# Side-chain swaps in a minibinder against a MobA-like protein

The target is a MobA-like NTP transferase domain-containing protein from Enterobacterales.

Target sequence: MTQIDCVITAAGLSSRMGQWKMILPWQDGIMLDASIKNARGFCSRIILVTGFRHQELAQRYIHDAQIKIVYNPDYQSGLFTSVQAGAAHVQTEYCFLTHGDLPCLDYAIFNTLWHLRGDYALMPHYQGKPGHPILLPRQRLLQASRLSHLRSMREALMAGEYRVCEINHPEIIFDIDTPEDFISLQNKTPDQLNDNP

Starting binder: QLYFSLAEARRLKERAESYTPRQRRAALQFLFFQLARTRGEKQAETLAALKELHAAFEEIDGPYKNVNNYLGDNDPNETFAERMERIARQ

Here is the predicted structure of the unmutated complex.
């Protein structure tokens, strides 16, 4: 377990239609559970930034000492406010940044990025498409989070020093647009010590 | 929009044995999530899809247990069938 904070944004809705994707069922829990568990497999502490229905999420994770729950009351103002709230609680020199609806980011992905770290935002790509988690010095995350006039956090990170690394893992660009996507991605988990039907 | 239609459910039912037990369970879990978050005609369609898939998948996998992995809306002692009926009465 590497001594590094991971900021997980879980403050807003995942789609314009009001669907809260990170609470979709996933294996024996919800997607957010898996996103946190995967990050904890590498990172020593999780900074979980909440907003929409924050009390339910806080109650779910209150008993986990490795999760620092940070409520962002300004979450409706956009992702930048949530990233800024999370970044303010980072205590390690480097941090990961990721989202709560990415349930398939495994240890190897985090470990690969960690060994490529430097004084820049390290941005993984799969076949040219940008993904997560992002690894960077905490000071760069703080600086990027203040560029709220830009269209996205990705654009803000790319305004400073950044590097792209190609990761041959489609899980880093995880996106559920259809029920078939949701069902197909269940194949990422071994069947051996399996769920009951 | 992330919505599992009756037509999509029927296509999945036709190919039921090509999926893993985990995938079949996930389809049912998604429809329960959808049932709780829809109203009117979409809720009626969702209930129909859930009944058809549950019946078909139960023949393959056996009775389903443990529907309590949803945030805040599961009774740990409630079966899929019992949950369907409770939500449909709302």
């Amino acid at each position: 377990m590497t001594q590094i904070d991971c900021v997980i944004t879980a403050a807003g809705l995942s789609s314009r239609m009001g669907q809260w994707k990170m609470i979709l069922p996933w294996q024996d829990g919800i997607m957010l559970d898996a996103s946190i568990k995967n990050a904890r497999g590498f990172c020593s502490r999780i900074i979980l930034v909440t907003g929409f229905r924050h009390q339910e999420l806080a109650q779910r994770y209150i008993h986990d000492a490795q999760i620092k729950i940070v409520y962002n009351p300004d979450y409706q103002s956009g992702l930048f406010t949530s990233v800024q709230a999370g970044a303010a609680h980072v205590q390690t020199e480097y941090c990961f940044l990721t989202h709560g609806d990415l349930p398939c980011l495994d240890y190897a992905i985090f470990n690969t990025l960690w060994h490529l770290r430097g004084d820049y935002a390290l941005m993984p790509h799969y076949q040219g498409k940008p993904g997560h988690p992002i690894l960077l010095p905490r000071q760069r995350l703080l600086q990027a989070s203040r560029l709220s006039h830009l269209r996205s956090m990705r654009e803000a990170l790319m305004a400073g020093e950044y590097r792209v690394c190609e990761i041959n893992h489609p899980e880093i660009i995880f996106d559920i647009d259809t029920p078939e996507d949701f069902i197909s991605l269940q194949n990422k988990t071994p069947d051996q010590l399996n769920d009951n039907p | 929009q992330l919505y599992f239609s009756l037509a999509e459910a029927r296509r999945l039912k036709e190919r039921a044995e090509s999926y893993t037990p985990r995938q079949r369970r996930a389809a049912l879990q998604f429809l329960f999530f959808q049932l709780a978050r829809t109203r009117g005609e979409k809720q009626a369609e969702t209930l129909a899809a859930l009944k058809e898939l549950h019946a078909a998948f139960e023949e393959i996998d056996g009775p389903y247990k443990n529907v309590n992995n949803y945030l805040g809306d599961n009774d740990p002692n409630e079966t899929f069938a019992e949950r369907m009926e409770r939500i449909a009465r709302q």

All structures and binding effects here are computed, and would need experiments to confirm them.

## R22K

Does R22K strengthen the binder's hold on the target?

No, predicted binding stays roughly where it was, so the start remains the working design. Lysine keeps arginine's hydrogen bonds to the target backbone at Thr189 and Pro190. It trades contact with target Gln186 for a salt bridge to Asp191, apparently an even exchange.

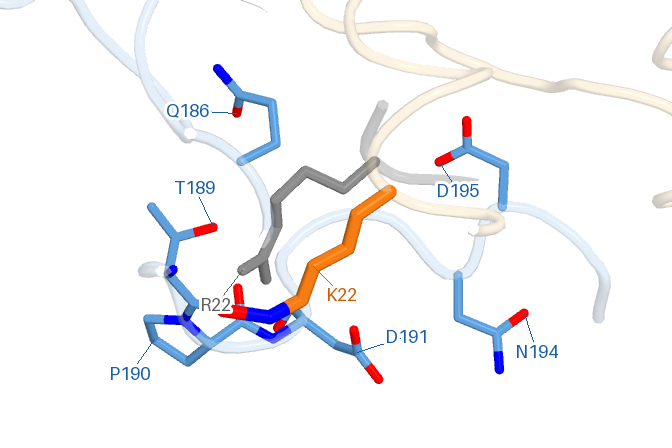
R22K, with the old side chain gray, the new one orange, and target residues including Gln186 and Asp191 blue. Here and below, any dashes link polar atoms that lie close in one sampled model; the text counts only contacts that most of the models share.

## T20S and P21R

How does a candidate with T20S and P21R compare with the working design?

It is predicted to bind better, and both swaps carry forward. Binder Ser20 hydrogen-bonds to target Asn187, which threonine only grazes. At the start of binder helix 2, Arg21 reaches target Pro197, whereas proline has no steady partner. Either swap could be responsible.

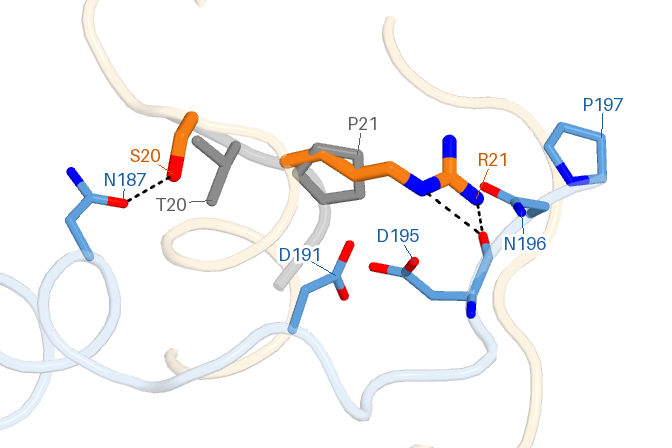
T20S and P21R with target Asn187 and Pro197.

## L2M, S20T and A26H

Do L2M, S20T and A26H leave binding better or worse?

Far worse, by prediction, with no reliable placement on the target. In the working design, Leu2 meets target Gln19, Asp177 and Thr178, Ser20 bonds to target Asn187, and Ala26 rests against target Gln186. Histidine may crowd that last site, but its effect is not isolated.

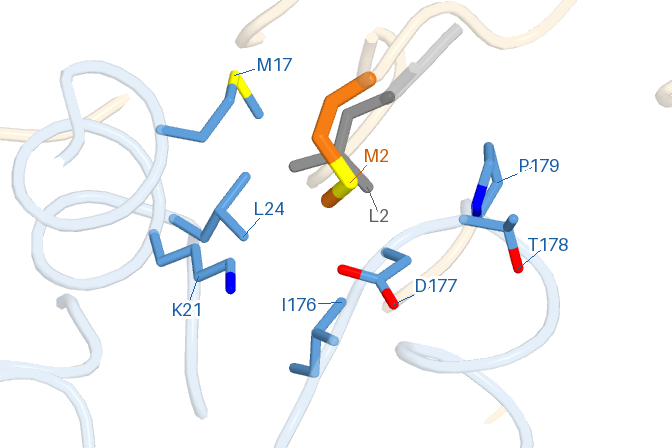
L2M with target Asp177, Thr178 and Pro179.

## Q23L

Should we expect Q23L to improve the binder?

No, expect a steep decline. Gln23, on binder helix 2, lies against target Ile183 and Asn187, and with leucine no dependable complex emerges. Leucine could suit the isoleucine, but its side chain cannot hydrogen-bond, which suggests this site needs a polar group.

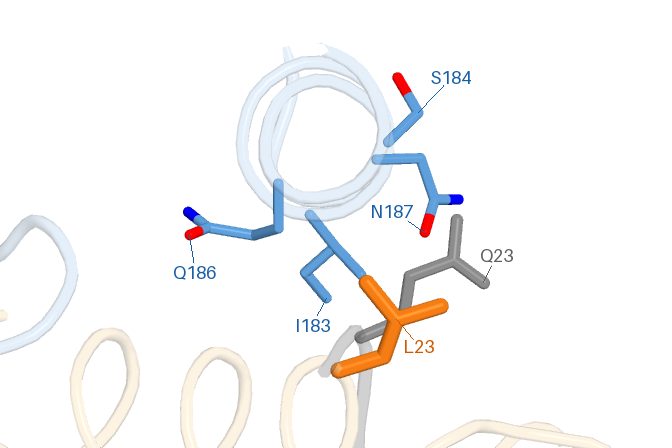
Q23L with target Ile183 and Asn187.

## Y3W, R21Y and Q23W

How would Y3W, R21Y and Q23W change engagement with the target?

They greatly weaken modelled engagement and leave the binder's position uncertain. Beforehand, binder Tyr3 grazes target Pro179, while Arg21 and Gln23 meet the target's Pro197, Ile183 and Asn187. Losing glutamine again is a plausible cause, though the other swaps may contribute.

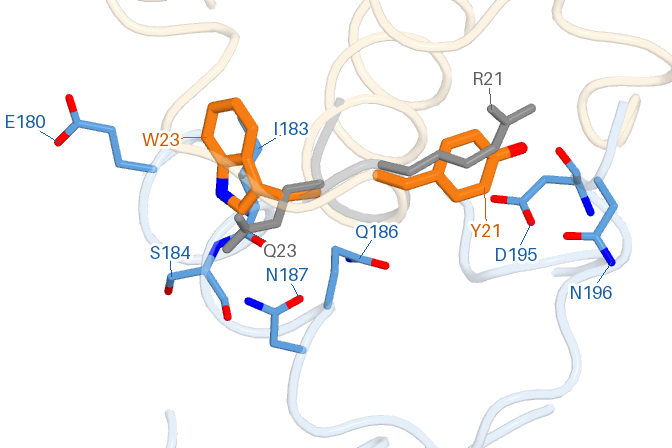
Q23W and R21Y, laid onto the earlier pose, with target Ile183, Asn187 and Asp195.

## E8Q and Q29V

Is binding gained or reduced with E8Q and Q29V?

Predicted binding is sharply reduced, and the binder shifts. Its position 8 makes only faint contact either way. On helix 2, Val29 still meets target Pro25 but loses glutamine's hydrogen bond to the target's Gln27 backbone. The salt bridge from binder Arg25 to target Asp28 also goes, so lost polar anchoring may be the cause.

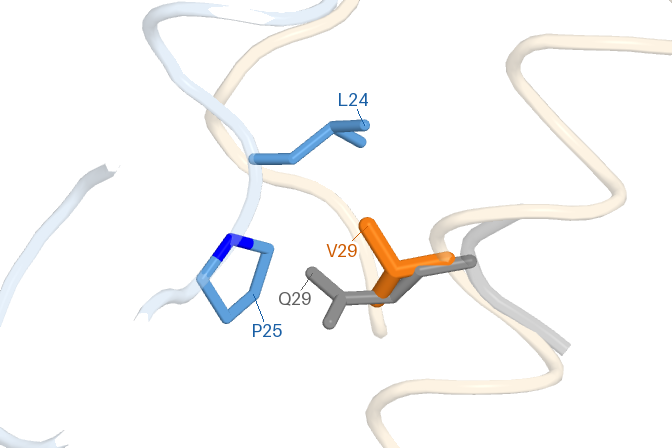
Q29V, with the old binder laid onto the new pose, beside target Leu24 and Pro25.

## L2D and L12W

Do L2D and L12W tighten the binder's grip?

No, computed binding gets much weaker, with no trustworthy arrangement. Binder Leu12, on helix 1, only brushes target Ile183 beforehand. Aspartate at binder position 2 replaces leucine's nonpolar contact with a negative charge near target Asp177. Repulsion is plausible, but so is trouble from tryptophan's bulk.

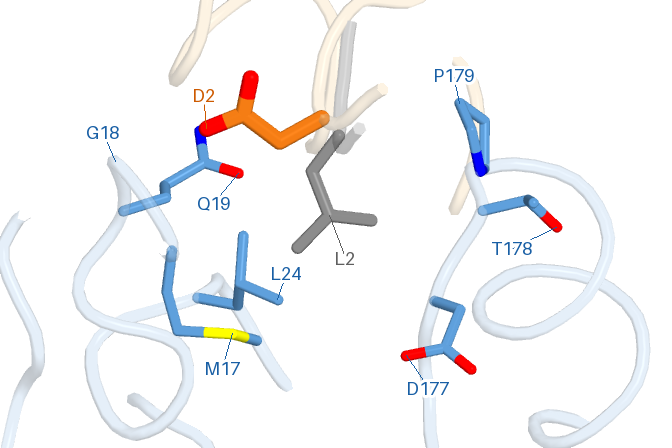
L2D, laid onto the earlier pose, with target Gln19, Asp177 and Thr178.

## Q1N and L2E

How does the candidate with Q1N and L2E compare in affinity?

Its predicted affinity falls far short, and its placement is unresolved. Binder Gln1 only skims target Asp177 and Pro179, making the better-connected Leu2 the likelier loss. Methionine, aspartate and glutamate there all accompany large declines, although never as lone swaps.

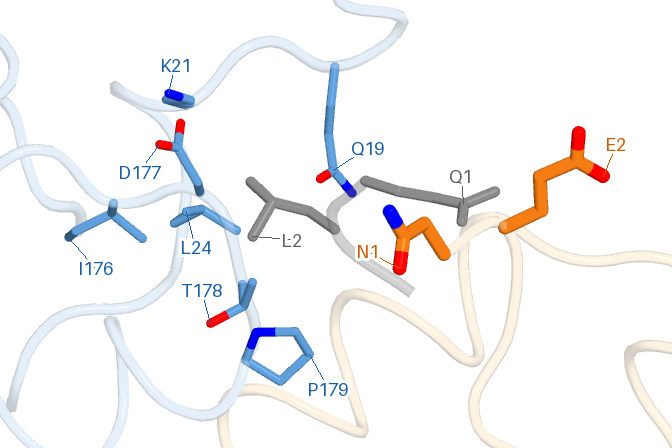
L2E and Q1N, laid onto the earlier pose, with target Gln19, Asp177 and Pro179.

## R25P

Does R25P leave the binder better or worse off?

Far worse, as modelled. Binder Arg25 forms a salt bridge with target Asp28, while proline finds no steady partner. Proline may also distort helix 2, which would fit binder Gln29 losing its hydrogen bond to target Gln27.

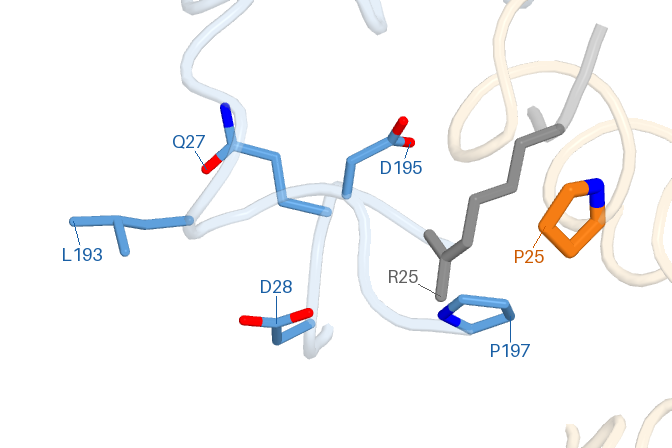
R25P with target Gln27 and Asp28.

## R21H, F30N and Y70E

If we introduce R21H, F30N and Y70E, should binding improve?

No, expect a large decline and no credible bound structure. In the working design, Arg21 meets target Pro197, Phe30 sits against target Leu24 and Phe182, and Tyr70 covers target Pro25. Replacing both rings with polar groups probably sacrifices hydrophobic contact, but no single swap can be blamed.

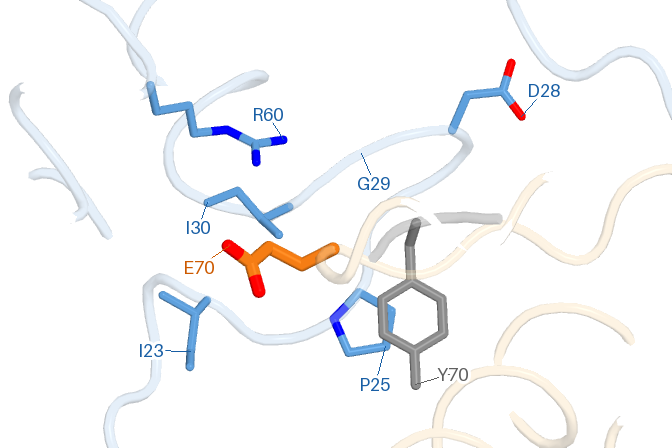
Y70E, laid onto the earlier pose, with target Pro25 and Asp28.

## Q23E

What does Q23E do to engagement?

It weakens predicted engagement. Glutamate keeps the contacts with target Ile183 and Asn187 and even hydrogen-bonds to the latter. Target Ile183 gains binder Ala26 as a partner but loses Tyr19. These contacts do not clearly explain the decline; together with Q23L, it suggests a preference for a neutral amide.

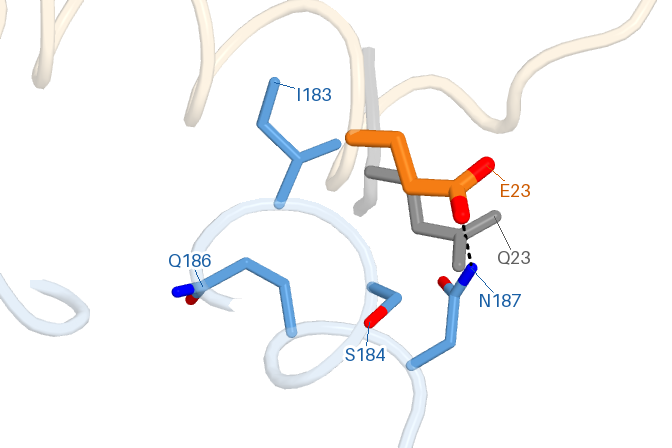
Q23E with target Ile183, Gln186 and Asn187.

## E8F, S20T and F30L

Is binding gained or lost with E8F, S20T and F30L?

Gained, by prediction, and this becomes the working design. Where glutamate only grazes target Pro179, Phe8 on binder helix 1 covers target Pro179, Glu180 and Ile183, a partly nonpolar surface suited to a ring. Binder Leu30 keeps target Phe182 and trades Leu24 for Pro179, while binder Thr20 loosens the contact with target Asn187. This candidate alone cannot apportion the credit.

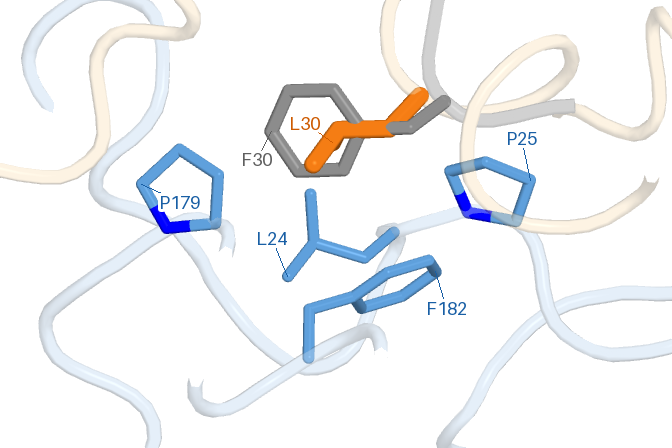
F30L with target Leu24, Pro179 and Phe182.

## L71N

Does L71N strengthen the binder's hold?

Yes, modelled binding strengthens, and the swap is kept. In this binder loop, leucine rests on target Ile30, whereas asparagine only brushes target Ile23. The benefit may come from its neighbours: binder Val67 now meets target Asp28, and binder Tyr70 reaches target Trp20 and Ile23.

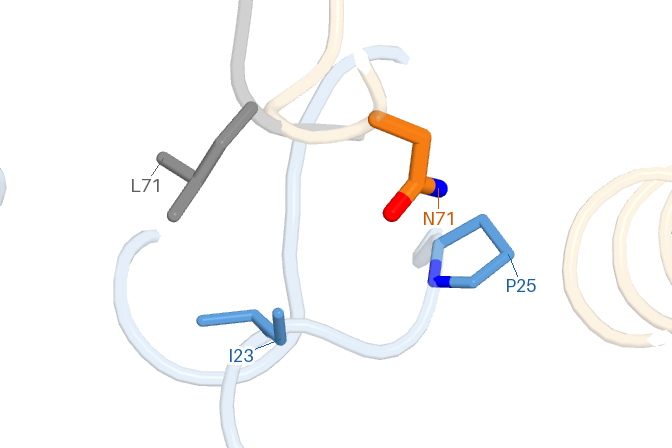
L71N, with the old binder laid onto the new pose, beside target Ile23 and Pro25.

## F8E

How does F8E compare with the working design?

It falls short in predicted affinity. Restoring glutamate keeps target Pro179 but gives up Glu180 and Ile183. The binder shifts, and its Tyr70 loses target Trp20 and a hydrogen bond to target Glu56. This lone reversal supports a contribution from Phe8, probably because a ring suits the patch better than an acid beside target Glu180.

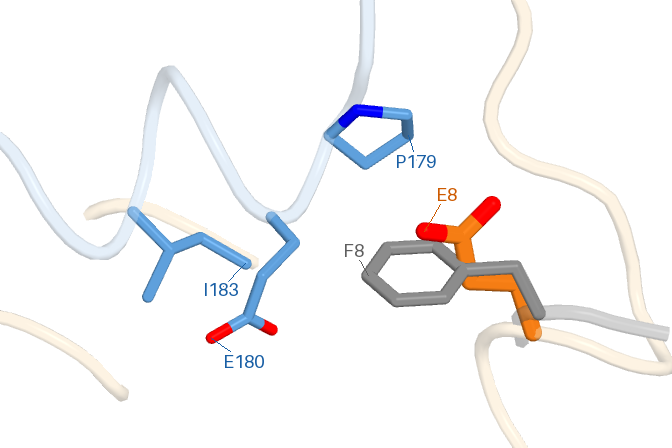
F8E with target Pro179, Glu180 and Ile183.

## F4L, Q23E and F33T

Is binding better or worse with F4L, Q23E and F33T?

Much worse, as computed, with no reliable fit. Beforehand, binder Phe4 touches target Pro179, and binder Phe33 spans target Ile23, Leu24 and Pro25. Smaller side chains probably cover these nonpolar surfaces poorly. Charged glutamate also cannot donate binder Gln23's hydrogen bond to the target's Ile183 backbone, so all three swaps may contribute.

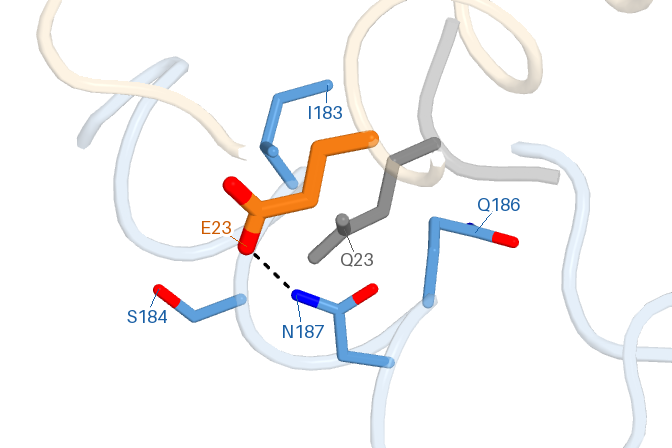
Q23E with target Ile183, Ser184 and Asn187.

## Y3H and R22E

Should we expect a gain from Y3H and R22E?

No, expect a large drop. Binder position 3 skims target Pro179 either way. Binder Glu22 touches target Asn187 but lacks arginine's hydrogen bond to the target's Gln186 backbone. Binder Gln23 and Gln29 lose their bonds to the target backbone too, suggesting that the charge reversal may unsettle helix 2.

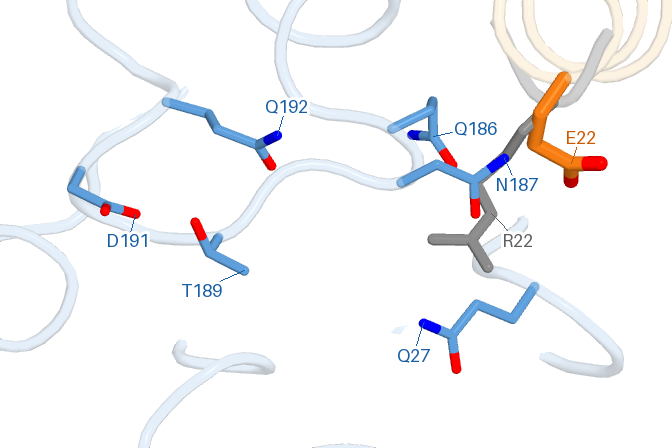
R22E with target Gln186, Asn187 and Asp191.

## Y3R

How would Y3R change engagement?

It weakens computed engagement. Both side chains only graze target Pro179 from the binder's opening loop. Binder Leu2 gains contact with target Asp177 and binder Arg11 gains a salt bridge to target Glu180, so the contacts leave the decline unexplained.

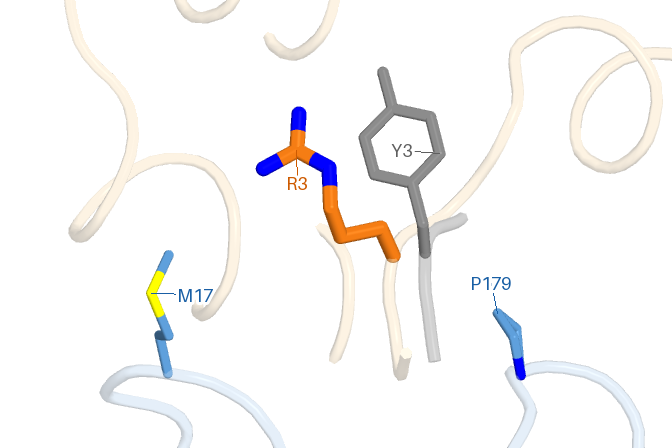
Y3R with target Met17 and Pro179.

## Q34L and R37Q

Is binding gained or reduced with Q34L and R37Q?

Neither; predicted binding is about equal, and the working design stands. On helix 2, Leu34 reaches target Gln19, where glutamine has no steady partner. Binder position 37 moves its faint contact from target Ile23 to Gly18. The added contact brings no evident benefit.

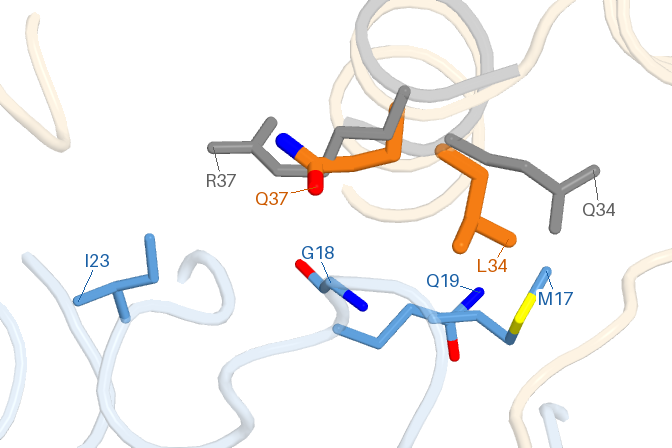
R37Q and Q34L with target Gly18, Gln19 and Ile23.

## What does this target want from a binder?

The best design carries E8F, P21R, F30L and L71N. It is predicted to bind far better than the start, with a confidently modelled interface.

Final sequence: QLYFSLAFARRLKERAESYTRRQRRAALQLLFFQLARTRGEKQAETLAALKELHAAFEEIDGPYKNVNNYNGDNDPNETFAERMERIARQ

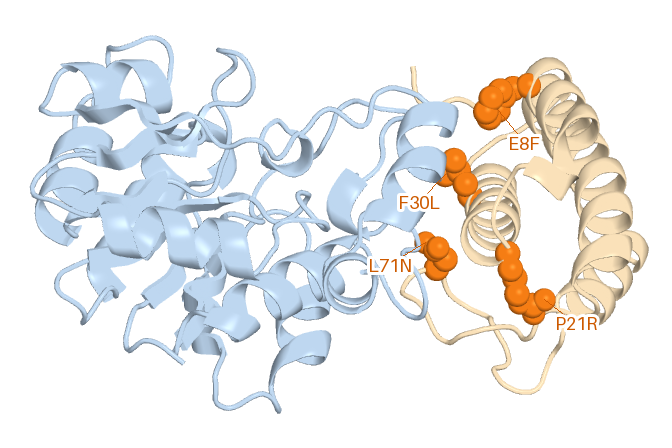
The final complex, with the target pale blue, the binder pale orange and side chains that differ from the start as orange spheres.

The predictions favor nonpolar side chains over two target patches. Binder Leu2, Phe4, Phe8, Tyr19, Ala27 and Leu30 cover the surface around target Pro179, Phe182 and Ile183, with the most direct evidence for Phe8. The rings of binder Phe33 and Tyr70 cover the region around target Trp20, Ile23, Leu24 and Pro25, and asparagine is preferred to leucine at neighbouring binder position 71.

They also favor polar anchors along binder helix 2. Single swaps support a neutral amide at position 23, facing target Ile183 and Asn187, and arginine over proline at position 25, facing target Asp28. Binder Arg22 and Gln29 bond to the target backbone, though the declines on replacing them come only from combined swaps.

The predictions argue against proline in mid-helix, replacing Gln23, arginine at binder position 3 and glutamate at 8. Less certainly, they disfavor acids at binder positions 2 and 22 and small or acidic polar residues at 30, 33 and 70.